# Tuning a minibinder against a WbuC family cupin

The target is a WbuC family cupin fold metalloprotein from Acidobacteriota.

Target sequence: MRSPVWLTKQGLEELSRGAAGGSRRRLNRNLHEMDDPVHRLLNAIEPGSWVRPHRHLDPPRTETLLVVSGSLGVVLFDDDGTVTDVATLDAGGGTFGVDLDAGTWHGLVALEPGTVFFETKPGPYVAPAPSDRAPWAPDEGEPGTGAAEEALRRLFERARP

Starting binder: GGYPIRELLRIMRREQSPALIPLFRNLIKWIKRNGLADEEDLEEAEELLEEMEEAAEEAEEDEEEDEDEDEDDDDDYDYA

Every structure and outcome here is a computed prediction, and none rests on a binding measurement.

## 1. L27D

L27D scored far below the parent, the starting binder. L27, in the binder's second helix, had rested against the target's A151, L152 and L155, and with aspartate there the complex could not be modelled reliably. Burying a charge in this greasy patch was probably too costly.

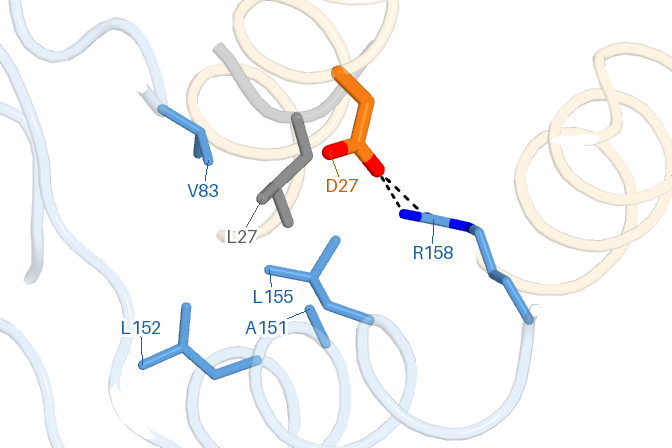
L27D near target A151, L152 and L155, with the old side chain gray, the new one orange and target residues blue. Only one of the repeated predictions is pictured each time, with dashes for its possible hydrogen bonds; the text counts only contacts that most of the models share.

## 2. A19S

A19S scored above the parent and was carried forward. Early in the second helix, alanine had only grazed target P138 and E142. Serine hydrogen-bonded to the backbone of target P143, plausibly securing this end of the helix with little added bulk. Meanwhile, binder I31 gained contact with target L155, and binder Y3 lost both R154 and L155.

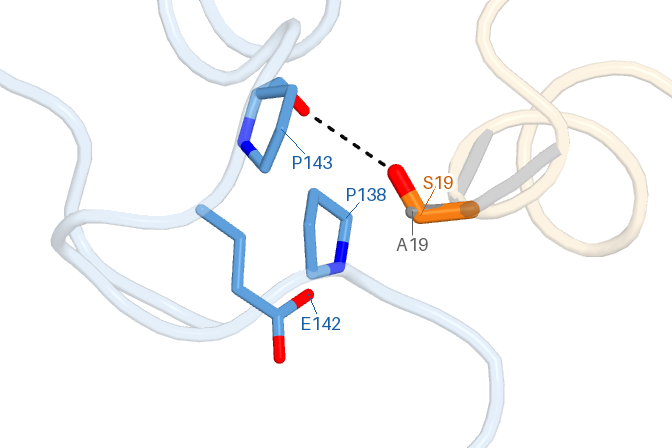
A19S beside target P138, E142 and P143.

## 3. D76L

D76L scored about level with the parent and was dropped. This aspartate in the binder's acidic tail had no consistent partner in the parent. Leucine leaned against target R24, but the added contact brought no evident benefit.

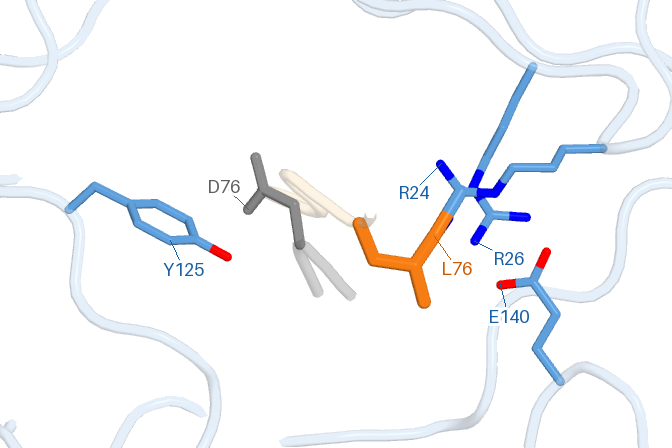
D76L with target R24, R26, Y125 and E140.

## 4. Y77L

With Y77L, the design scored below the parent. The tail tyrosine had only brushed target D139 and E140, whereas leucine lay against M34 and Y125 and formed a backbone hydrogen bond to R24. Binder D78 gained a hydrogen bond to target Y125 but came near the like-charged E140, and binder Y3 replaced I31 against target L155. These mixed changes did not clearly explain the decline.

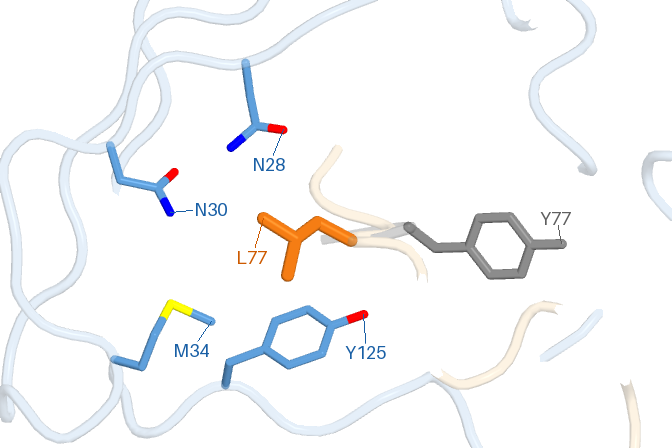
Y77L with target N28, N30, M34 and Y125.

## 5. I11Q, Y77F, Y79W

Together, I11Q, Y77F and Y79W scored far below the parent. In the first helix, I11 had covered target A147, E150 and A151; glutamine lost A151 while hydrogen-bonding to E150 and R154. In the tail, F77 made only glancing contacts. Y79 had hydrogen-bonded to target H32 and H39, but tryptophan lay against H54 and P128 instead.

The binder also moved, breaking the salt bridge from its R14 to target E150. Lost nonpolar contact at 11 or the displaced ring at 79 could have contributed, but the effects could not be separated.

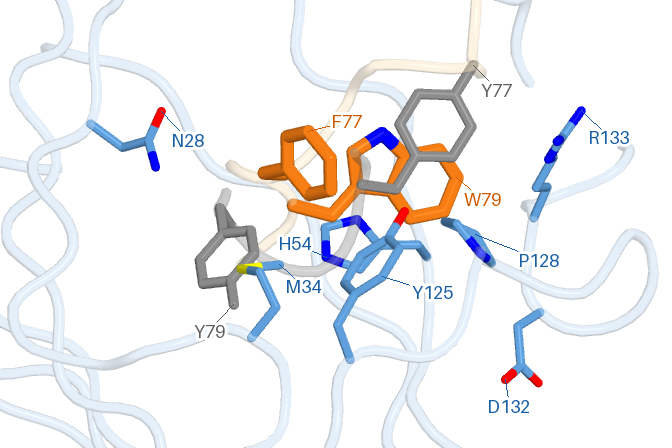
Y79W and Y77F among target M34, H54, Y125 and P128.

## 6. R14L, L23A, L27W

The combination of R14L, L23A and L27W scored far below the parent and left no dependable model of the complex. It removed the first helix's salt bridge to target E150, shortened the leucine touching target A148, and put a large ring where L27 had met target A151 and L152. A lost charge pair, a cavity and crowding were all plausible causes.

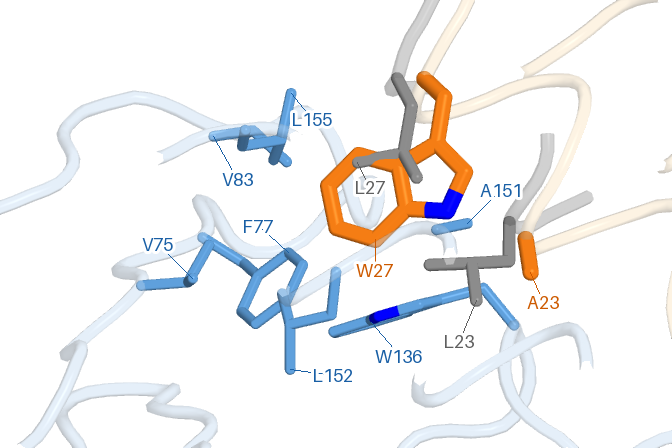
L27W and L23A with target F77, W136, A151, L152 and L155.

## 7. E7S, L20V, A80I

E7S, L20V and A80I scored above the parent, and all three joined A19S in the new parent. In the first helix, S7 kept glutamate's contact with target R154 and added a hydrogen bond to E157, an acidic neighbour that may suit a neutral hydroxyl better. In the second helix, V20 retained target G144 but gave up P138 and A148. At the tail's tip, I80 rested against target H54, and its backbone hydrogen bond moved from H54 to H56.

Binder Y3, S17 and L23 also picked up target R160, P143 and F77, respectively. No single mutation could be credited with the gain.

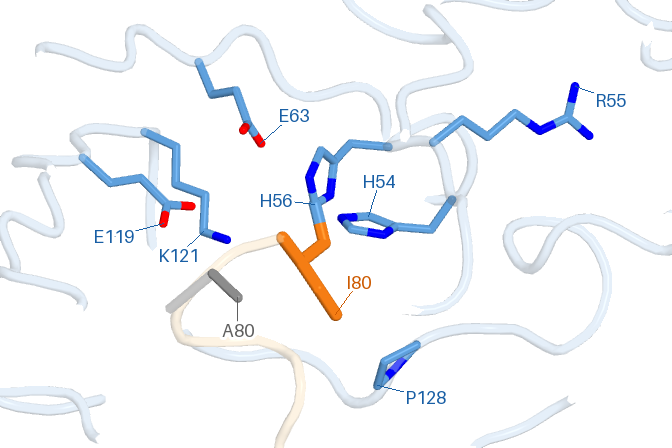
A80I near target H54, H56, E119 and K121.

## 8. D68G, D73A, Y77D

D68G, D73A and Y77D left the design roughly even with the parent, which was retained. Neither original aspartate had a lasting target contact; G68 made none, and A73 merely skimmed target R133. D77 gave up tyrosine's contacts with target M34 and Y125, suggesting that they mattered little.

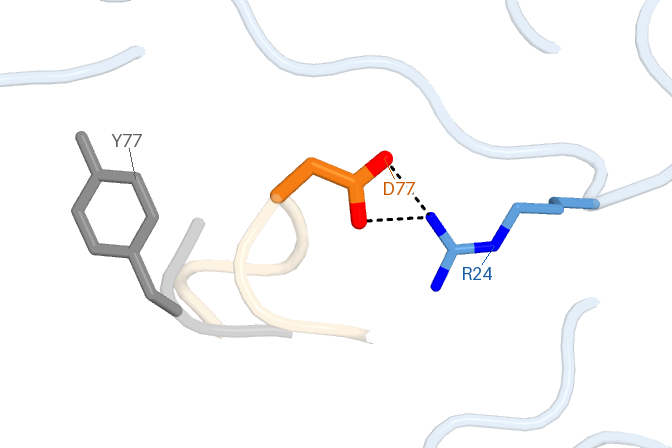
Y77D near target R24.

## 9. D70G, D73A, D76A

The tail mutations D70G, D73A and D76A scored on a par with the parent and were not kept. Positions 70 and 73 engaged the target neither before nor after. D76 had a salt bridge to target R24 in this parent, and alanine removed it without apparent cost, perhaps because exposed charge pairs compete with water.

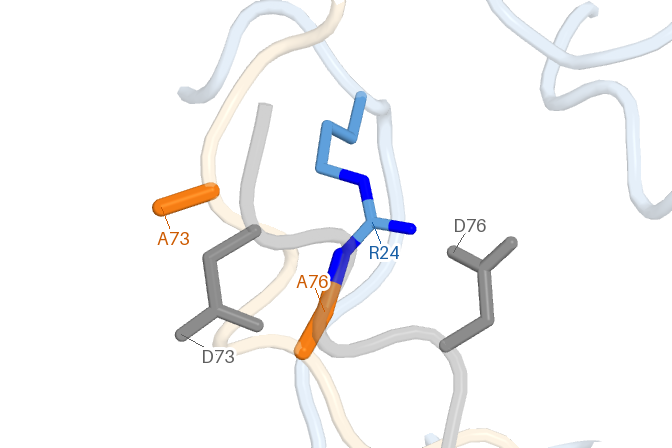
D76A and D73A with target R24.

## 10. Y77I

Y77I made no appreciable difference, so tyrosine stayed. Isoleucine touched the same target residues, M34 and Y125, and binder D76 added contact with target R24. The aromatic ring appeared dispensable in this parent.

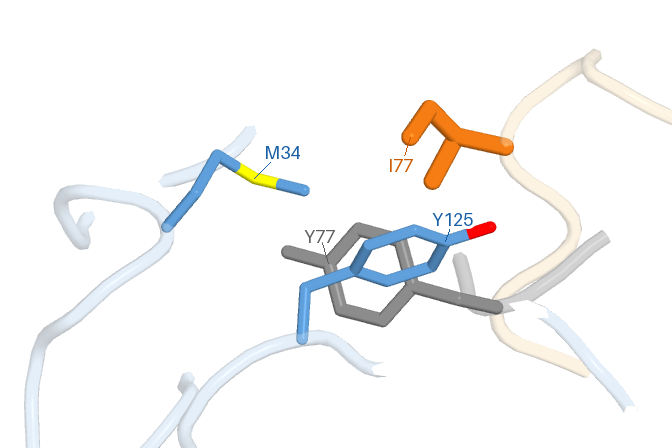
Y77I beside target M34 and Y125.

## 11. P4G, L8Y, L36F

P4G, L8Y and L36F together scored below the parent. In the first helix, glycine largely lost proline's contacts with target L155 and E157. Y8 pressed against target A151, which leucine had hardly reached, and hydrogen-bonded to its backbone. Loop position 36 remained unengaged.

Elsewhere, binder Y3, S7 and I11 lost their links to target R160, E157 and A151, respectively. The flexible glycine or the bulky tyrosine may have unsettled the helix.

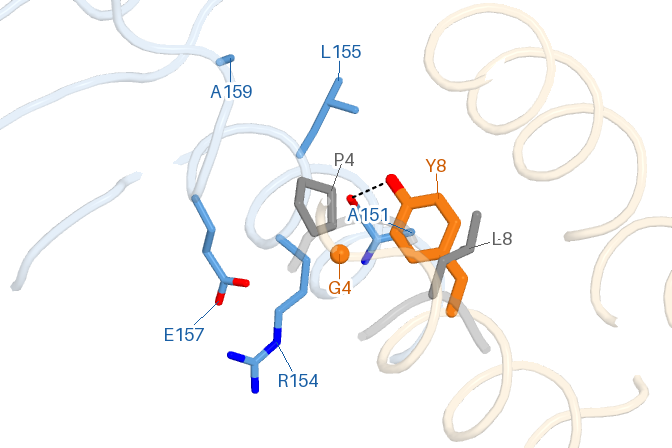
L8Y and P4G along target A151, L155 and E157.

## 12. N26L, I31E, I80K

The design carrying N26L, I31E and I80K scored below the parent. In the second helix, L26 added contact with target W136 but could not supply asparagine's hydrogen bond to the G81 backbone. E31 traded nonpolar contact with target L155 for a salt bridge to R154. At the tail's tip, K80 touched target V51 but sat near the positive R26.

Binder L23, F24 and W30 each lost a nonpolar contact too, although L27 gained one. Weaker helix packing or charge repulsion might explain the result, but neither was isolated.

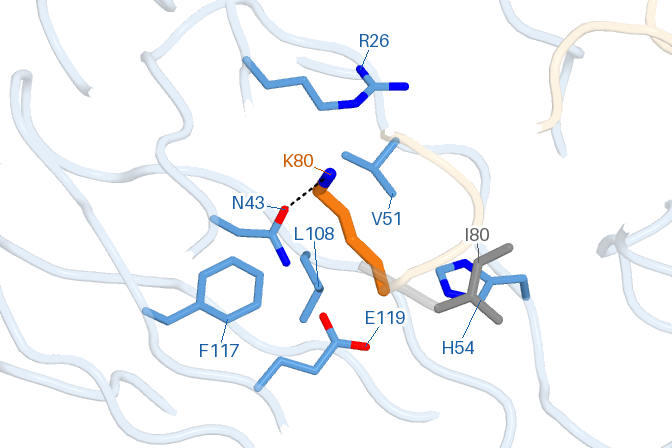
I80K among target R26, V51 and H54.

## 13. P4I

P4I scored about the same as the parent and was set aside. Isoleucine kept proline's contact with target L155 but not E157. Binder L27 replaced I31 against L155, and binder L23 lost target F77. Proline itself did not seem essential.

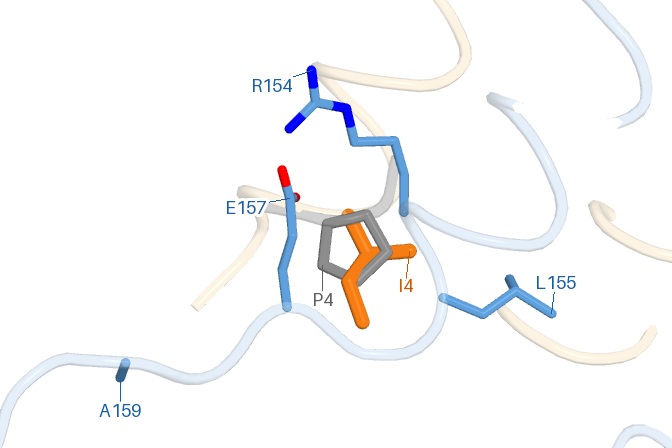
P4I near target R154, L155 and E157.

## 14. D70G

On its own, D70G scored level with the parent and was not adopted. Neither residue held on to the target, consistent with this part of the tail lying outside the interface.

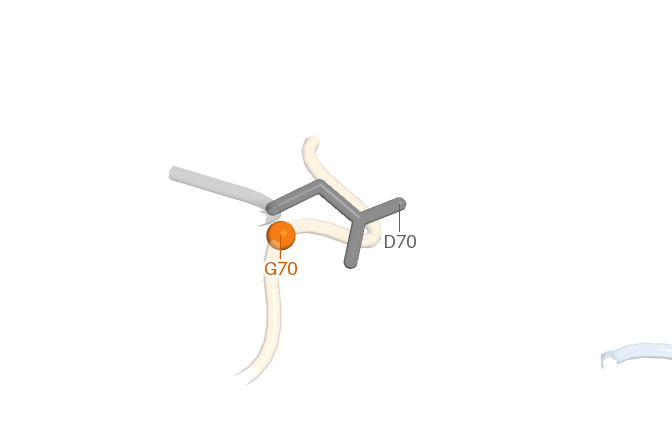
D70G, with no target residue close enough to draw.

## 15. Y77D

Y77D alone also left the outcome essentially unchanged, and the parent stood. Aspartate only grazed target N28 and Y125, where tyrosine had lain against M34 and Y125. The salt bridge from binder D76 to target R24 and the hydrogen bond from binder I80 to target H56 disappeared as well, suggesting that both were expendable.

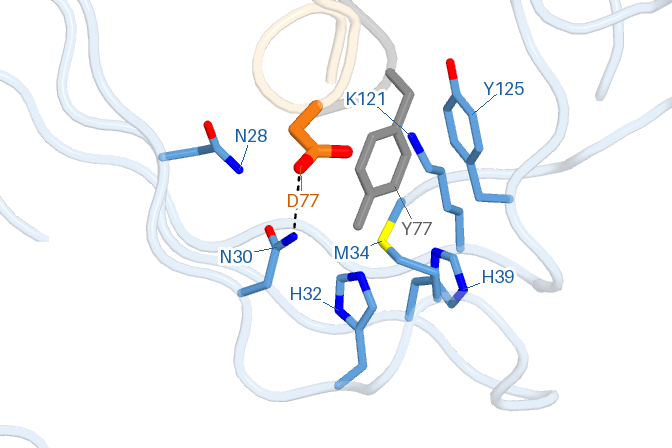
Y77D with target N28, M34 and Y125.

## 16. I11K

I11K scored far below the parent. Lysine formed a salt bridge with target E150 but abandoned isoleucine's close fit against A147, E150 and A151. The binder repositioned, with its S7 losing target R154 and E157 and its Y3 moving from R160 to R154. As the glutamine in design 5 had hinted, new polar bonds here seemed a poor substitute for nonpolar packing.

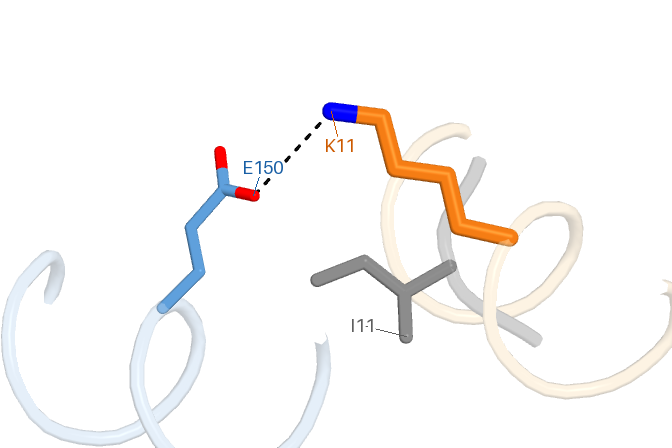
I11K beside target E150.

## 17. Y3R

Y3R scored close to the parent and was not retained. At the start of the first helix, tyrosine had rested against target E157 and R160, while arginine scarcely reached E157. Those edge contacts apparently contributed little.

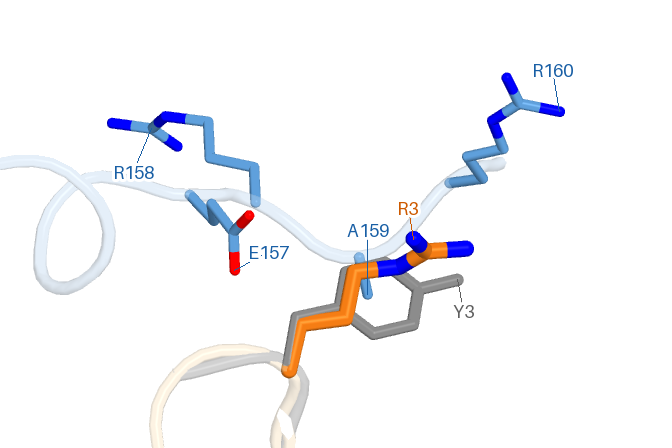
Y3R near target E157, R158, A159 and R160.

## What the predictions favor

The best binder was design 7, carrying E7S, A19S, L20V and A80I. It scored far above the start, with a confidently predicted interface.

Final binder: GGYPIRSLLRIMRREQSPSVIPLFRNLIKWIKRNGLADEEDLEEAEELLEEMEEAAEEAEEDEEEDEDEDEDDDDDYDYI

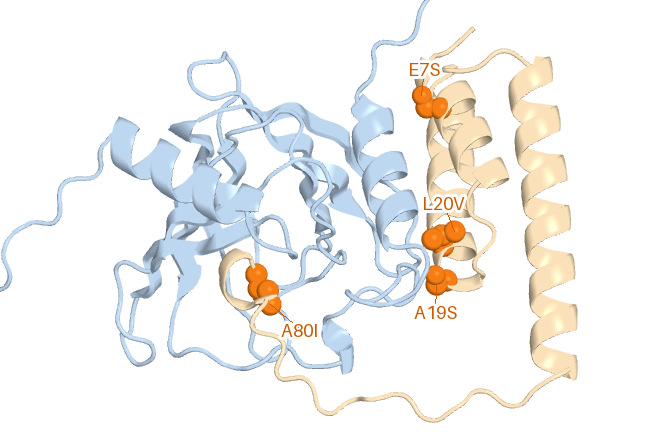
The final complex, with the target pale blue, the binder pale orange and side chains changed from the start as orange spheres.

The predictions favored two binder helices laying nonpolar side chains against the target's A147–L155 helix. Binder I11 and L27 had the clearest support, since a charge at either position was very damaging. L23, F24, W30 and I31 completed that surface, with L23 also forming a backbone hydrogen bond to target W136.

Around this core, the models favored polar groups with a definite partner, especially serine at binder position 19 for the target's P143 backbone. Binder R14 paired with target E150 and N26 with G81, though these were only changed in combination. Likewise, the small S7 and V20 and the nonpolar I80 were supported only as a set.

Binder positions 3, 4, 68, 70, 73 and 76 tolerated substitutions, while tolerance at 77 varied with the residue and parent. Extra tail contacts were no guarantee of improvement. Above all, the predictions argued against charging the nonpolar core or trading its packing for a salt bridge.